# Fitting a minibinder to the strands of a monoamine oxidase

How can a small helical protein grip a surface that mixes greasy side chains, charges and exposed backbone? This site on a Paracoccaceae monoamine oxidase (the sequence may be one domain of it) is built largely from strands and loops. A binder must cover its nonpolar patches while giving partners to the polar groups it shields from water.

Target sequence: MSLFYEDVQTGASYTTPVHRITETDIADFCRLTRDHHPLHTDAAYARGAGFPGLIAHGLYGLALMEGLKTELHLYDESSIASLGWDKVRFRTPLLANDIVHVEMDFVAKRESRGRGVVTEAVRLMRGADVVMDAEHVSLIRIRG

Starting binder, 88 residues: MKITKKDVKKISKELAKEFGLSEKDLEKLLEKSLEKMKKQGDDNEGKVLYVMAFYVAKDINDPKQLEKLNEIVEKYAKKFGVKFRKRR

Predicted structure:
Amino acid sequence: MSLFYEDVQTGASYTTPVHRITETDIADFCRLTRDHHPLHTDAAYARGAGFPGLIAHGLYGLALMEGLKTELHLYDESSIASLGWDKVRFRTPLLANDIVHVEMDFVAKRESRGRGVVTEAVRLMRGADVVMDAEHVSLIRIRG
Amino acid sequence: MKITKKDVKKISKELAKEFGLSEKDLEKLLEKSLEKMKKQGDDNEGKVLYVMAFYVAKDINDPKQLEKLNEIVEKYAKKFGVKFRKRR
């Protein structure tokens, strides 16, 4: 059931299913973004640089957080726009074949010009470890 | 929501049977993870299921098996107050 502004409860928390990051996904992101840095394409290079193996782009992790979050279907009928991402922090390397999931909390909401502005705290988790976190700001409809 | 010792045994048994793992090892992992959450003040114990999912999934390459893992994890996590994606 889609959440309109009135339905958003500050403090409410949501979690996505676990998802495996694949080498194919990382390669596709390289093609899409033109970022072919050898950290993302060459496992031996990544190991020589001190990483356990091939690593994903930090921005891939950010895009994945949004993608996995949309699978919660929180705003299917209410979403107007994303207003942006704030406070993005890459805390640990994201690796090929990592198993991840997303945790999201509603941390604030306010009305603005007849629409709802919702702030979400979003974390990409690897087991119990936070790989990265950010705030996402959603613009959504008020049911009225 | 609190995960009891009975819950720990039940969850660990189902995951061990489904994925060919040691029930005892999963019980130990689950108990340690719950203890860590209490020390950090996290009162949503259902999140521990994702630590279990991480451990179980590390060697799963078959998407169908990963889907099965997510189904089991969702079943138990819902019992302990974790909200999930809406189904059809």

All structures and binding outcomes here are computed, not measured, and may be mistaken.

At the start, binder helix 3 lies across target Thr15, Val18, Ile99 and His101, helix 4 meets target Pro17, and the tail runs beside target Tyr14 and Thr15. Each variant is made from the template, the best design so far.

## 1. Tyr50Leu, Phe54His, Ala57Gly

Problem: What happens when these helix 3 side chains shrink?

Solution: Predicted binding is stronger, and this becomes the template. Leu50 keeps tyrosine's contacts with target Thr15 and His101. His54 still rests against target Arg126 and Gly127, but trades packing on target Ile99 for a hydrogen bond to its backbone, which a phenyl ring cannot make. Gly57 loses a backbone bond to target Arg20, which binder Asn61 now engages. No single change can be credited.

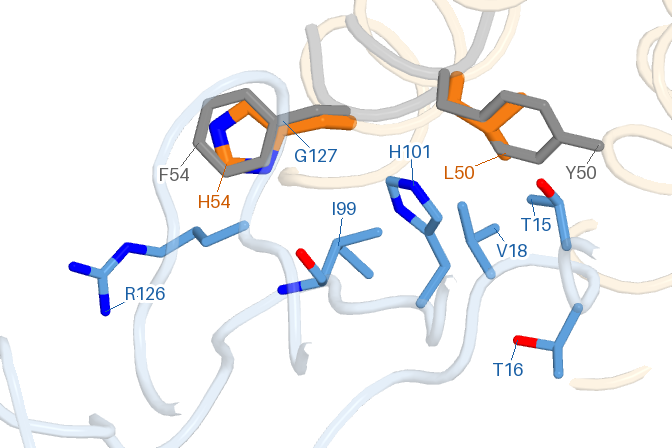
Tyr50Leu and Phe54His, with old side chains gray, new ones orange, and target residues including Thr15, Ile99 and His101 blue. Throughout, dashed lines are the polar contacts of just the one model drawn; the discussion ignores those that don't recur across predictions.

## 2. Leu50Tyr, Glu67Lys, Lys83Pro

Problem: How does restoring tyrosine fare alongside a helix 4 charge reversal and a tail proline?

Solution: The combination is predicted to be harmful. Tyr50 adds contact with target Val18, but Pro83, lacking an amide hydrogen, loses the backbone bond to target Thr15. Binder Val82 and Phe84 also leave that residue, suggesting a loosened tail, and His54 loses its hydrogen bond. Position 67 makes no lasting contact either way.

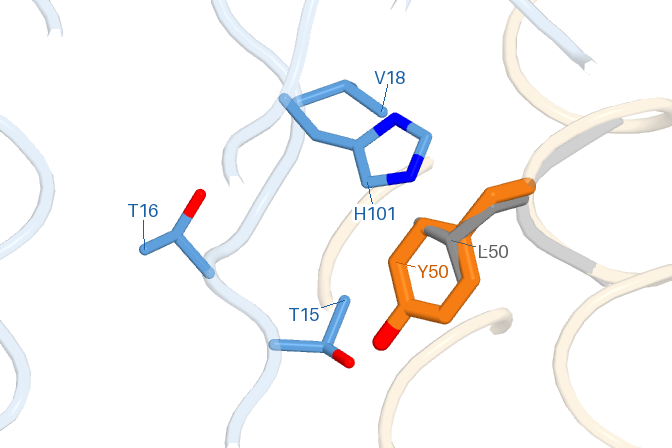
Leu50Tyr beside target Thr15, Val18 and His101.

## 3. Val51Phe, Asn70Tyr, Val82Phe, Arg88Lys

Problem: What do extra aromatic rings and a terminal lysine do?

Solution: This variant is expected to be a much weaker binder. Phe51 extends its contacts from target Ala128 to His101 and Gly127, but Tyr70 gives up asparagine's bond to the backbone of target Val18. The binder shifts, perhaps to accommodate the bulk, and its Leu50 and Ala53 lose packing.

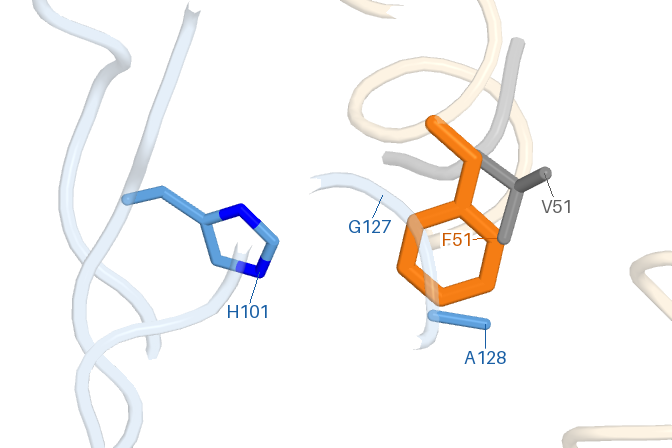
Val51Phe beside target His101, Gly127 and Ala128.

## 4. Val51Pro, Ala53Ile, Lys58Glu, Lys86His

Problem: What follows from reworking helix 3 and placing histidine in the tail?

Solution: Predicted binding is far weaker, with no reliable placement on the target. In the template, Val51 touches target Ala128 and Ala53 touches target Val18. Proline may distort the helix, and isoleucine may crowd alanine's spot.

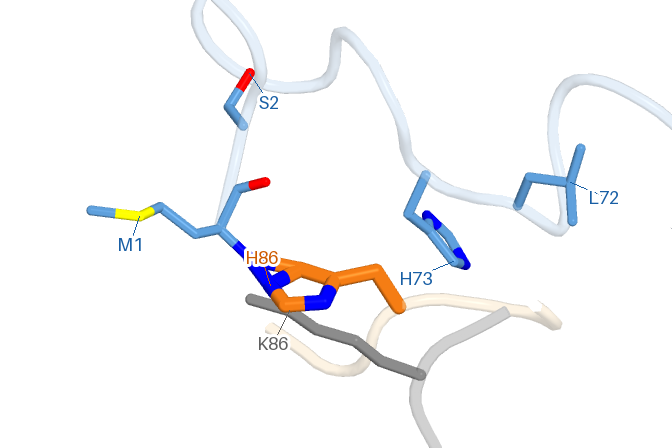
Lys86His near target Met1, Leu72 and His73.

## 5. Leu50Ala, Phe84Leu, Arg88Ser

Problem: How do shorter side chains serve helix 3 and the tail?

Solution: They are predicted to be very harmful, leaving the binding position uncertain. Leu50 covers target Thr15 and His101 in the template, and Phe84 covers target Thr15 through Pro17, so trimming both plausibly removes useful packing.

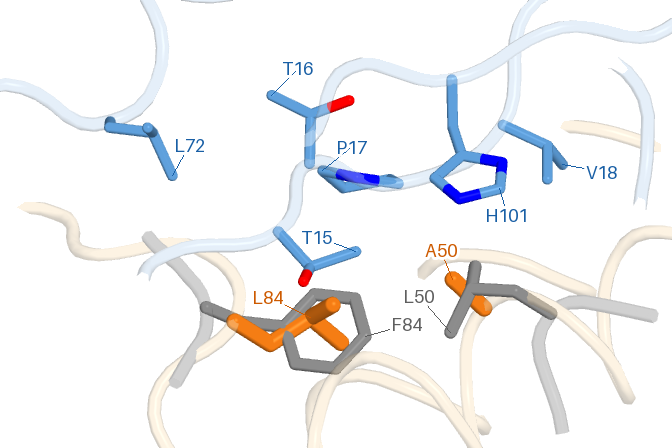
Phe84Leu and Leu50Ala near target Thr15, Pro17 and His101.

## 6. Val48Ala

Problem: Does trimming this helix 3 valine matter?

Solution: The change is predicted to be helpful and is carried forward. Neither residue steadily touches the target, but binder Gln40 gains a hydrogen bond to the backbone of target Ala128. A smaller side chain may let the helices settle differently.

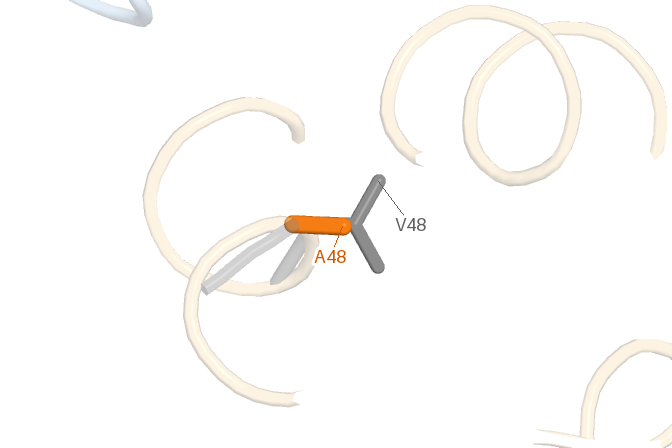
Val48Ala, with no target residue close enough to draw.

## 7. Lys36Gln, His54Glu, Gly57Ala, Val82Leu

Problem: What comes of more negative helices and slightly larger residues at 57 and 82?

Solution: Predicted binding is weaker. Ala57 regains the bond to target Arg20, and Leu82 still meets target Thr15. However, Glu54 loses the bond to target Ile99, possibly because a carboxylate cannot donate one. Binder Gln36 and Gln40 both let go of target Ala128.

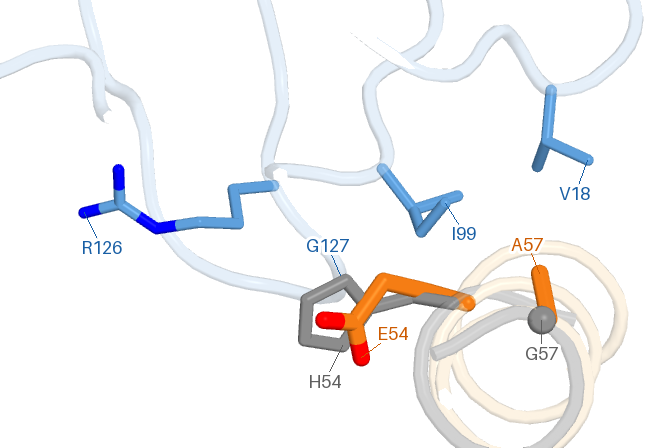
His54Glu and Gly57Ala near target Ile99, Arg126 and Gly127.

## 8. Leu50Glu, Lys58Arg, Leu66Ala, Arg88His

Problem: How does an acid at 50 fare with these companions?

Solution: A much weaker binder is expected, and no convincing complex emerges. Burying a charge where leucine meets target Thr15 and His101 could be costly. The other replaced residues only graze the target.

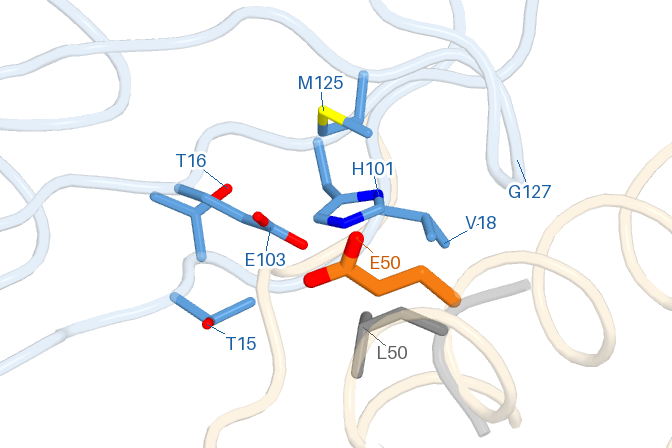
Leu50Glu, laid onto the template's pose, near target Thr15, His101 and Glu103.

## 9. Leu50Arg, Val51Phe, Ile60Lys, Phe84Leu

Problem: What about added positive charges and resized nonpolar residues?

Solution: Predicted binding is far weaker, without a dependable docking position. Arginine puts charge in leucine's nonpolar spot, while the contacts of Val51 with target Gly127 and Phe84 with target Pro17 may also suffer.

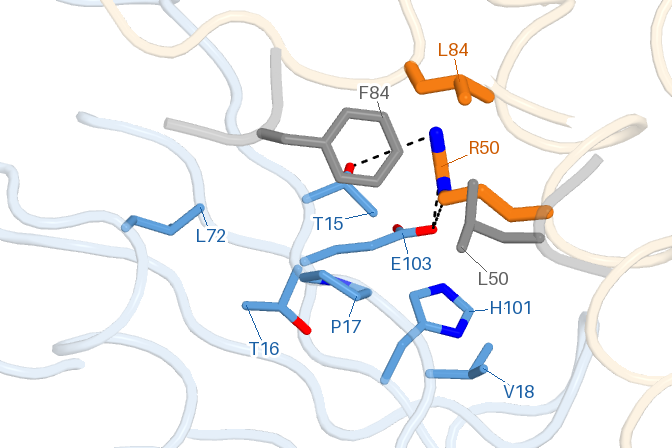
Leu50Arg and Phe84Leu near target Thr15, Pro17 and His101.

## 10. Lys2Val, His54Tyr, Lys58Met, Phe84Leu

Problem: What results from replacing these lysines and rings?

Solution: The set is predicted to be very harmful, and the complex is unresolved. Tyrosine may be unable to reproduce histidine's bond to target Ile99, though Phe84Leu also recurs from variants 5 and 9.

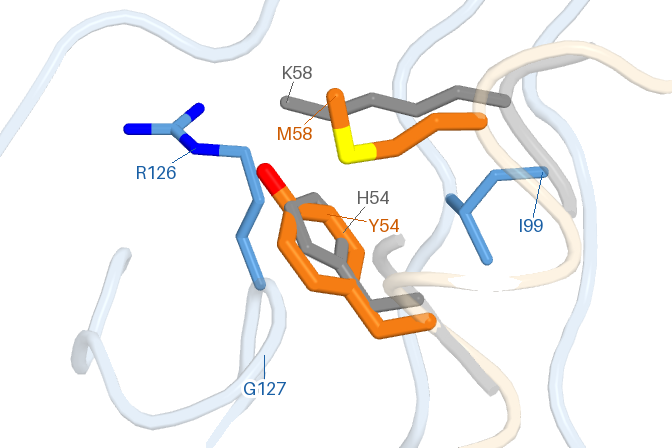
His54Tyr and Lys58Met near target Ile99, Arg126 and Gly127.

## 11. His54Thr, Leu66Gln, Lys83Pro, Arg88Asn

Problem: How do neutral polar residues combine with a tail proline?

Solution: Predicted binding is much weaker, with no trustworthy placement. The changes threaten bonds to the target backbone at both Ile99 and Thr15, a likely source of trouble.

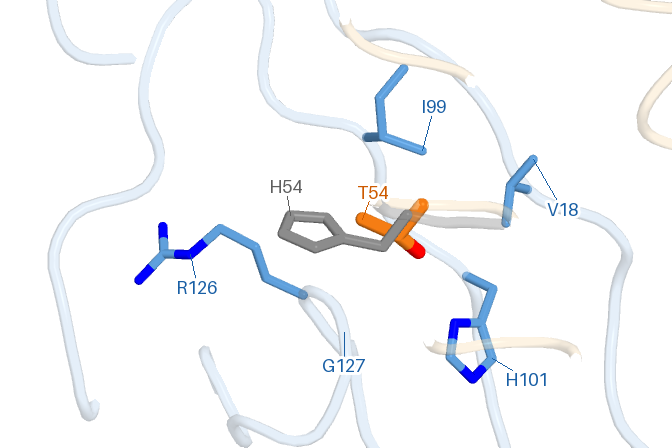
His54Thr, laid onto the template's pose, near target Ile99, His101 and Arg126.

## 12. Asn70Gln, Arg85Val, Arg88Lys

Problem: What if the helix 4 amide lengthens and these tail arginines go?

Solution: This is expected to be a far weaker binder, and its position is unclear. Glutamine may overshoot asparagine's bond to target Val18, while valine may fall short of target Leu72, which Arg85 reaches.

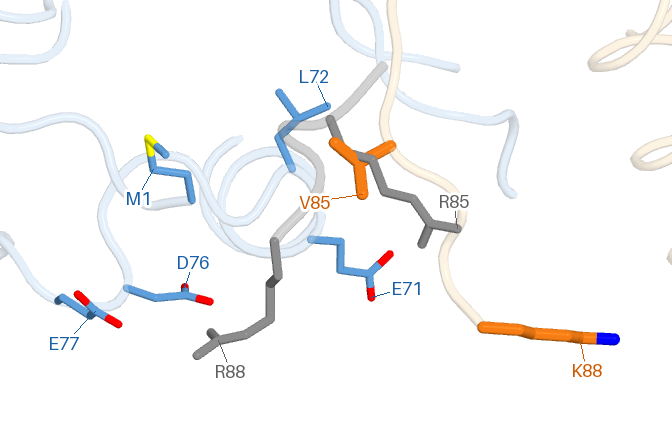
Arg85Val and Arg88Lys near target Glu71, Leu72 and Asp76.

## 13. Phe84His

Problem: What does a smaller, polar ring do in the tail?

Solution: On its own, it is predicted to be very harmful. His84 loses phenylalanine's packing on target Thr15 through Pro17. Binder Gln40 and His54 lose their hydrogen bonds too, suggesting that this position influences how the whole binder sits.

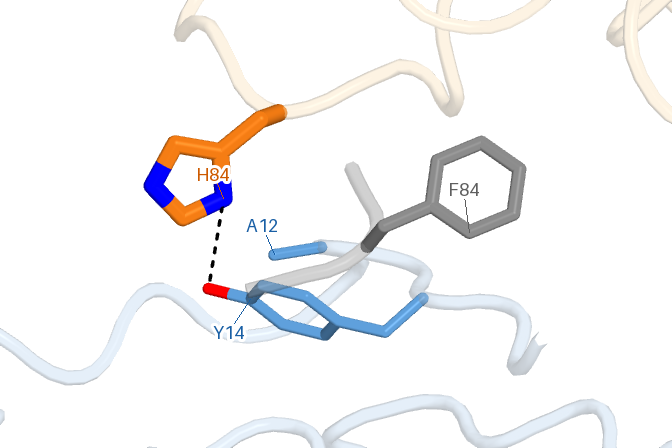
Phe84His, with the old binder laid onto the new pose, near target Ala12 and Tyr14.

## 14. Phe84Tyr

Problem: And if the ring simply gains a hydroxyl?

Solution: Predicted binding is again far weaker, with no credible complex. The hydroxyl may lack room or a partner near target Thr15 through Pro17.

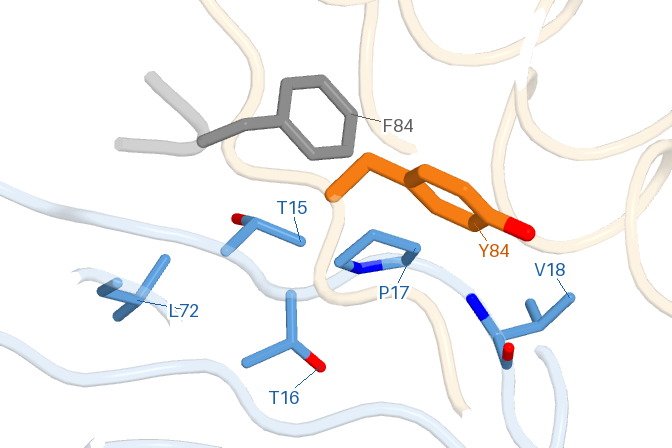
Phe84Tyr, laid onto the template's pose, near target Thr15, Pro17 and Leu72.

## 15. Glu23Gln, Met37Val, Gln65Glu, Phe84Thr

Problem: How does threonine fare at 84, with changes in helices 2 and 4?

Solution: A stronger binder is expected, and it becomes the template. Thr84 exchanges ring packing for a hydrogen bond to the backbone of target Thr15, while Val82 loses contact there. Binder Arg85 moves from target Leu72 to Pro17 and Glu71, and binder Lys86 bonds to the backbone of target Met1. A short side chain may place its polar group where histidine and tyrosine cannot. The other changes make no steady target contact but could still contribute.

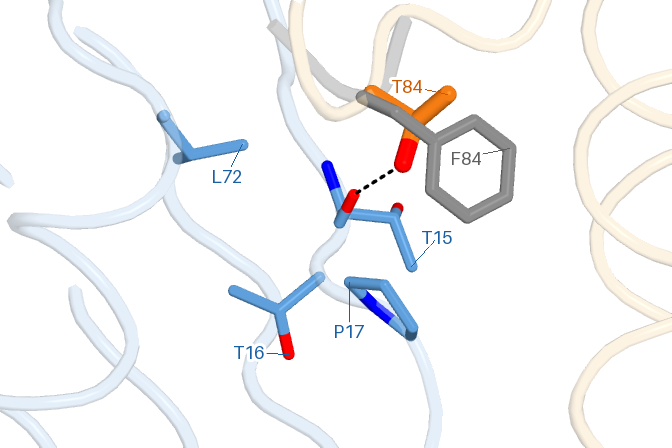
Phe84Thr beside target Thr15, Thr16, Pro17 and Leu72.

## 16. Leu34Ile

Problem: Does moving a side-chain branch in helix 2 matter?

Solution: It is predicted to be harmless, with no clear gain, so the template stays. Neither residue holds the target, though binder Lys47 loses packing on target Glu103.

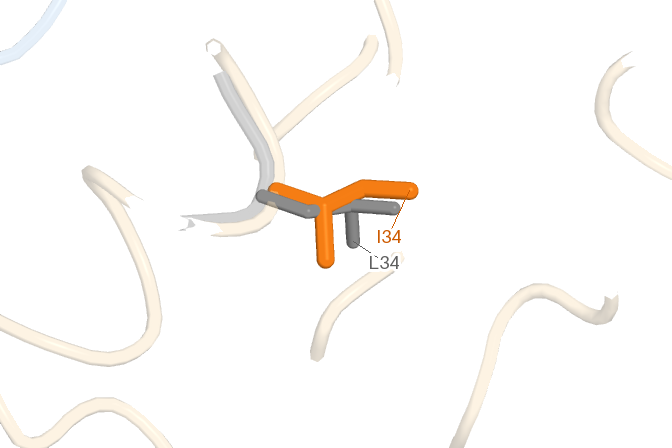
Leu34Ile, with no target residue near enough to show.

## 17. Ile11Phe, Gln40Ser, Leu50Tyr, Asn70Val

Problem: What does one change in each helix bring?

Solution: Predicted binding is much weaker, and no reliable arrangement appears. Valine cannot make asparagine's side-chain bond to target Val18, and serine may not reach target Ala128. Tyr50 docks in earlier designs, so it seems an unlikely sole cause.

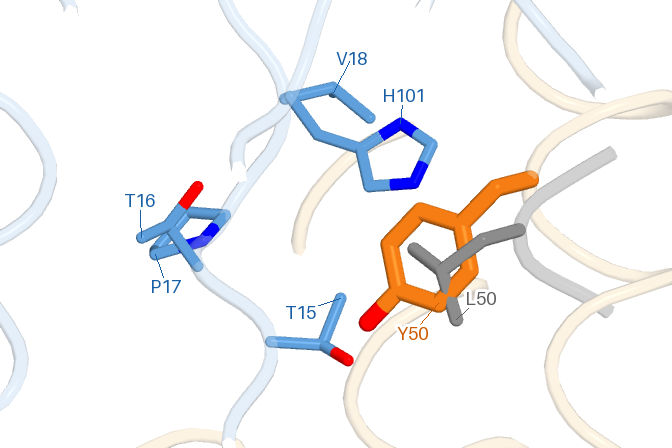
Leu50Tyr near target Thr15, Pro17 and His101.

## What the predictions favor

The best design is variant 15, expected to be a far stronger binder than the start. It carries Glu23Gln, Met37Val, Val48Ala, Tyr50Leu, Phe54His, Ala57Gly, Gln65Glu and Phe84Thr.

Final sequence: MKITKKDVKKISKELAKEFGLSQKDLEKLLEKSLEKVKKQGDDNEGKALLVMAHYVGKDINDPKELEKLNEIVEKYAKKFGVKTRKRR

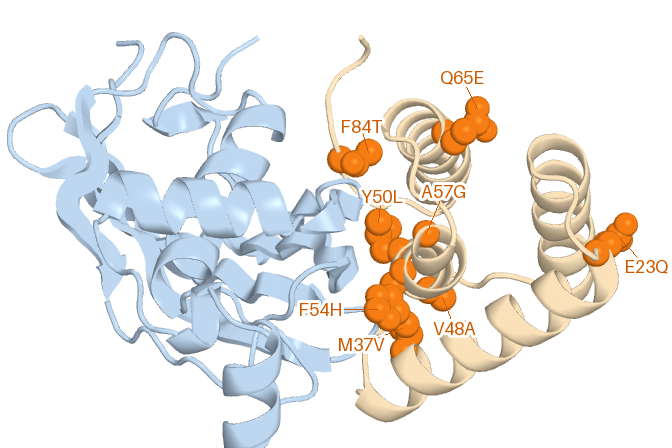
The final complex, with the target pale blue, the binder pale orange and side chains that differ from the start as orange spheres.

The predictions favor polar side chains sized to reach the target's backbone: binder Gln40 to target Ala128, His54 to Ile99, Asn70 to Val18 and Thr84 to Thr15. Binder Lys83 pairs backbone to backbone with target Thr15, the backbone at binder 57, 58 and 60 holds target Arg20, and binder Lys47 forms a salt bridge with target Glu103.

Between these bonds, they favor modest nonpolar residues on binder helix 3: Leu50, Val51 and Ala53 at the interface, and Ala48 away from it. They disfavor histidine or tyrosine at 84, each tested alone. With less certainty, because the changes come in groups, they also argue against charge or alanine at 50, phenylalanine at 51, proline at 51 or 83, leucine at 84, and replacing His54 or Asn70.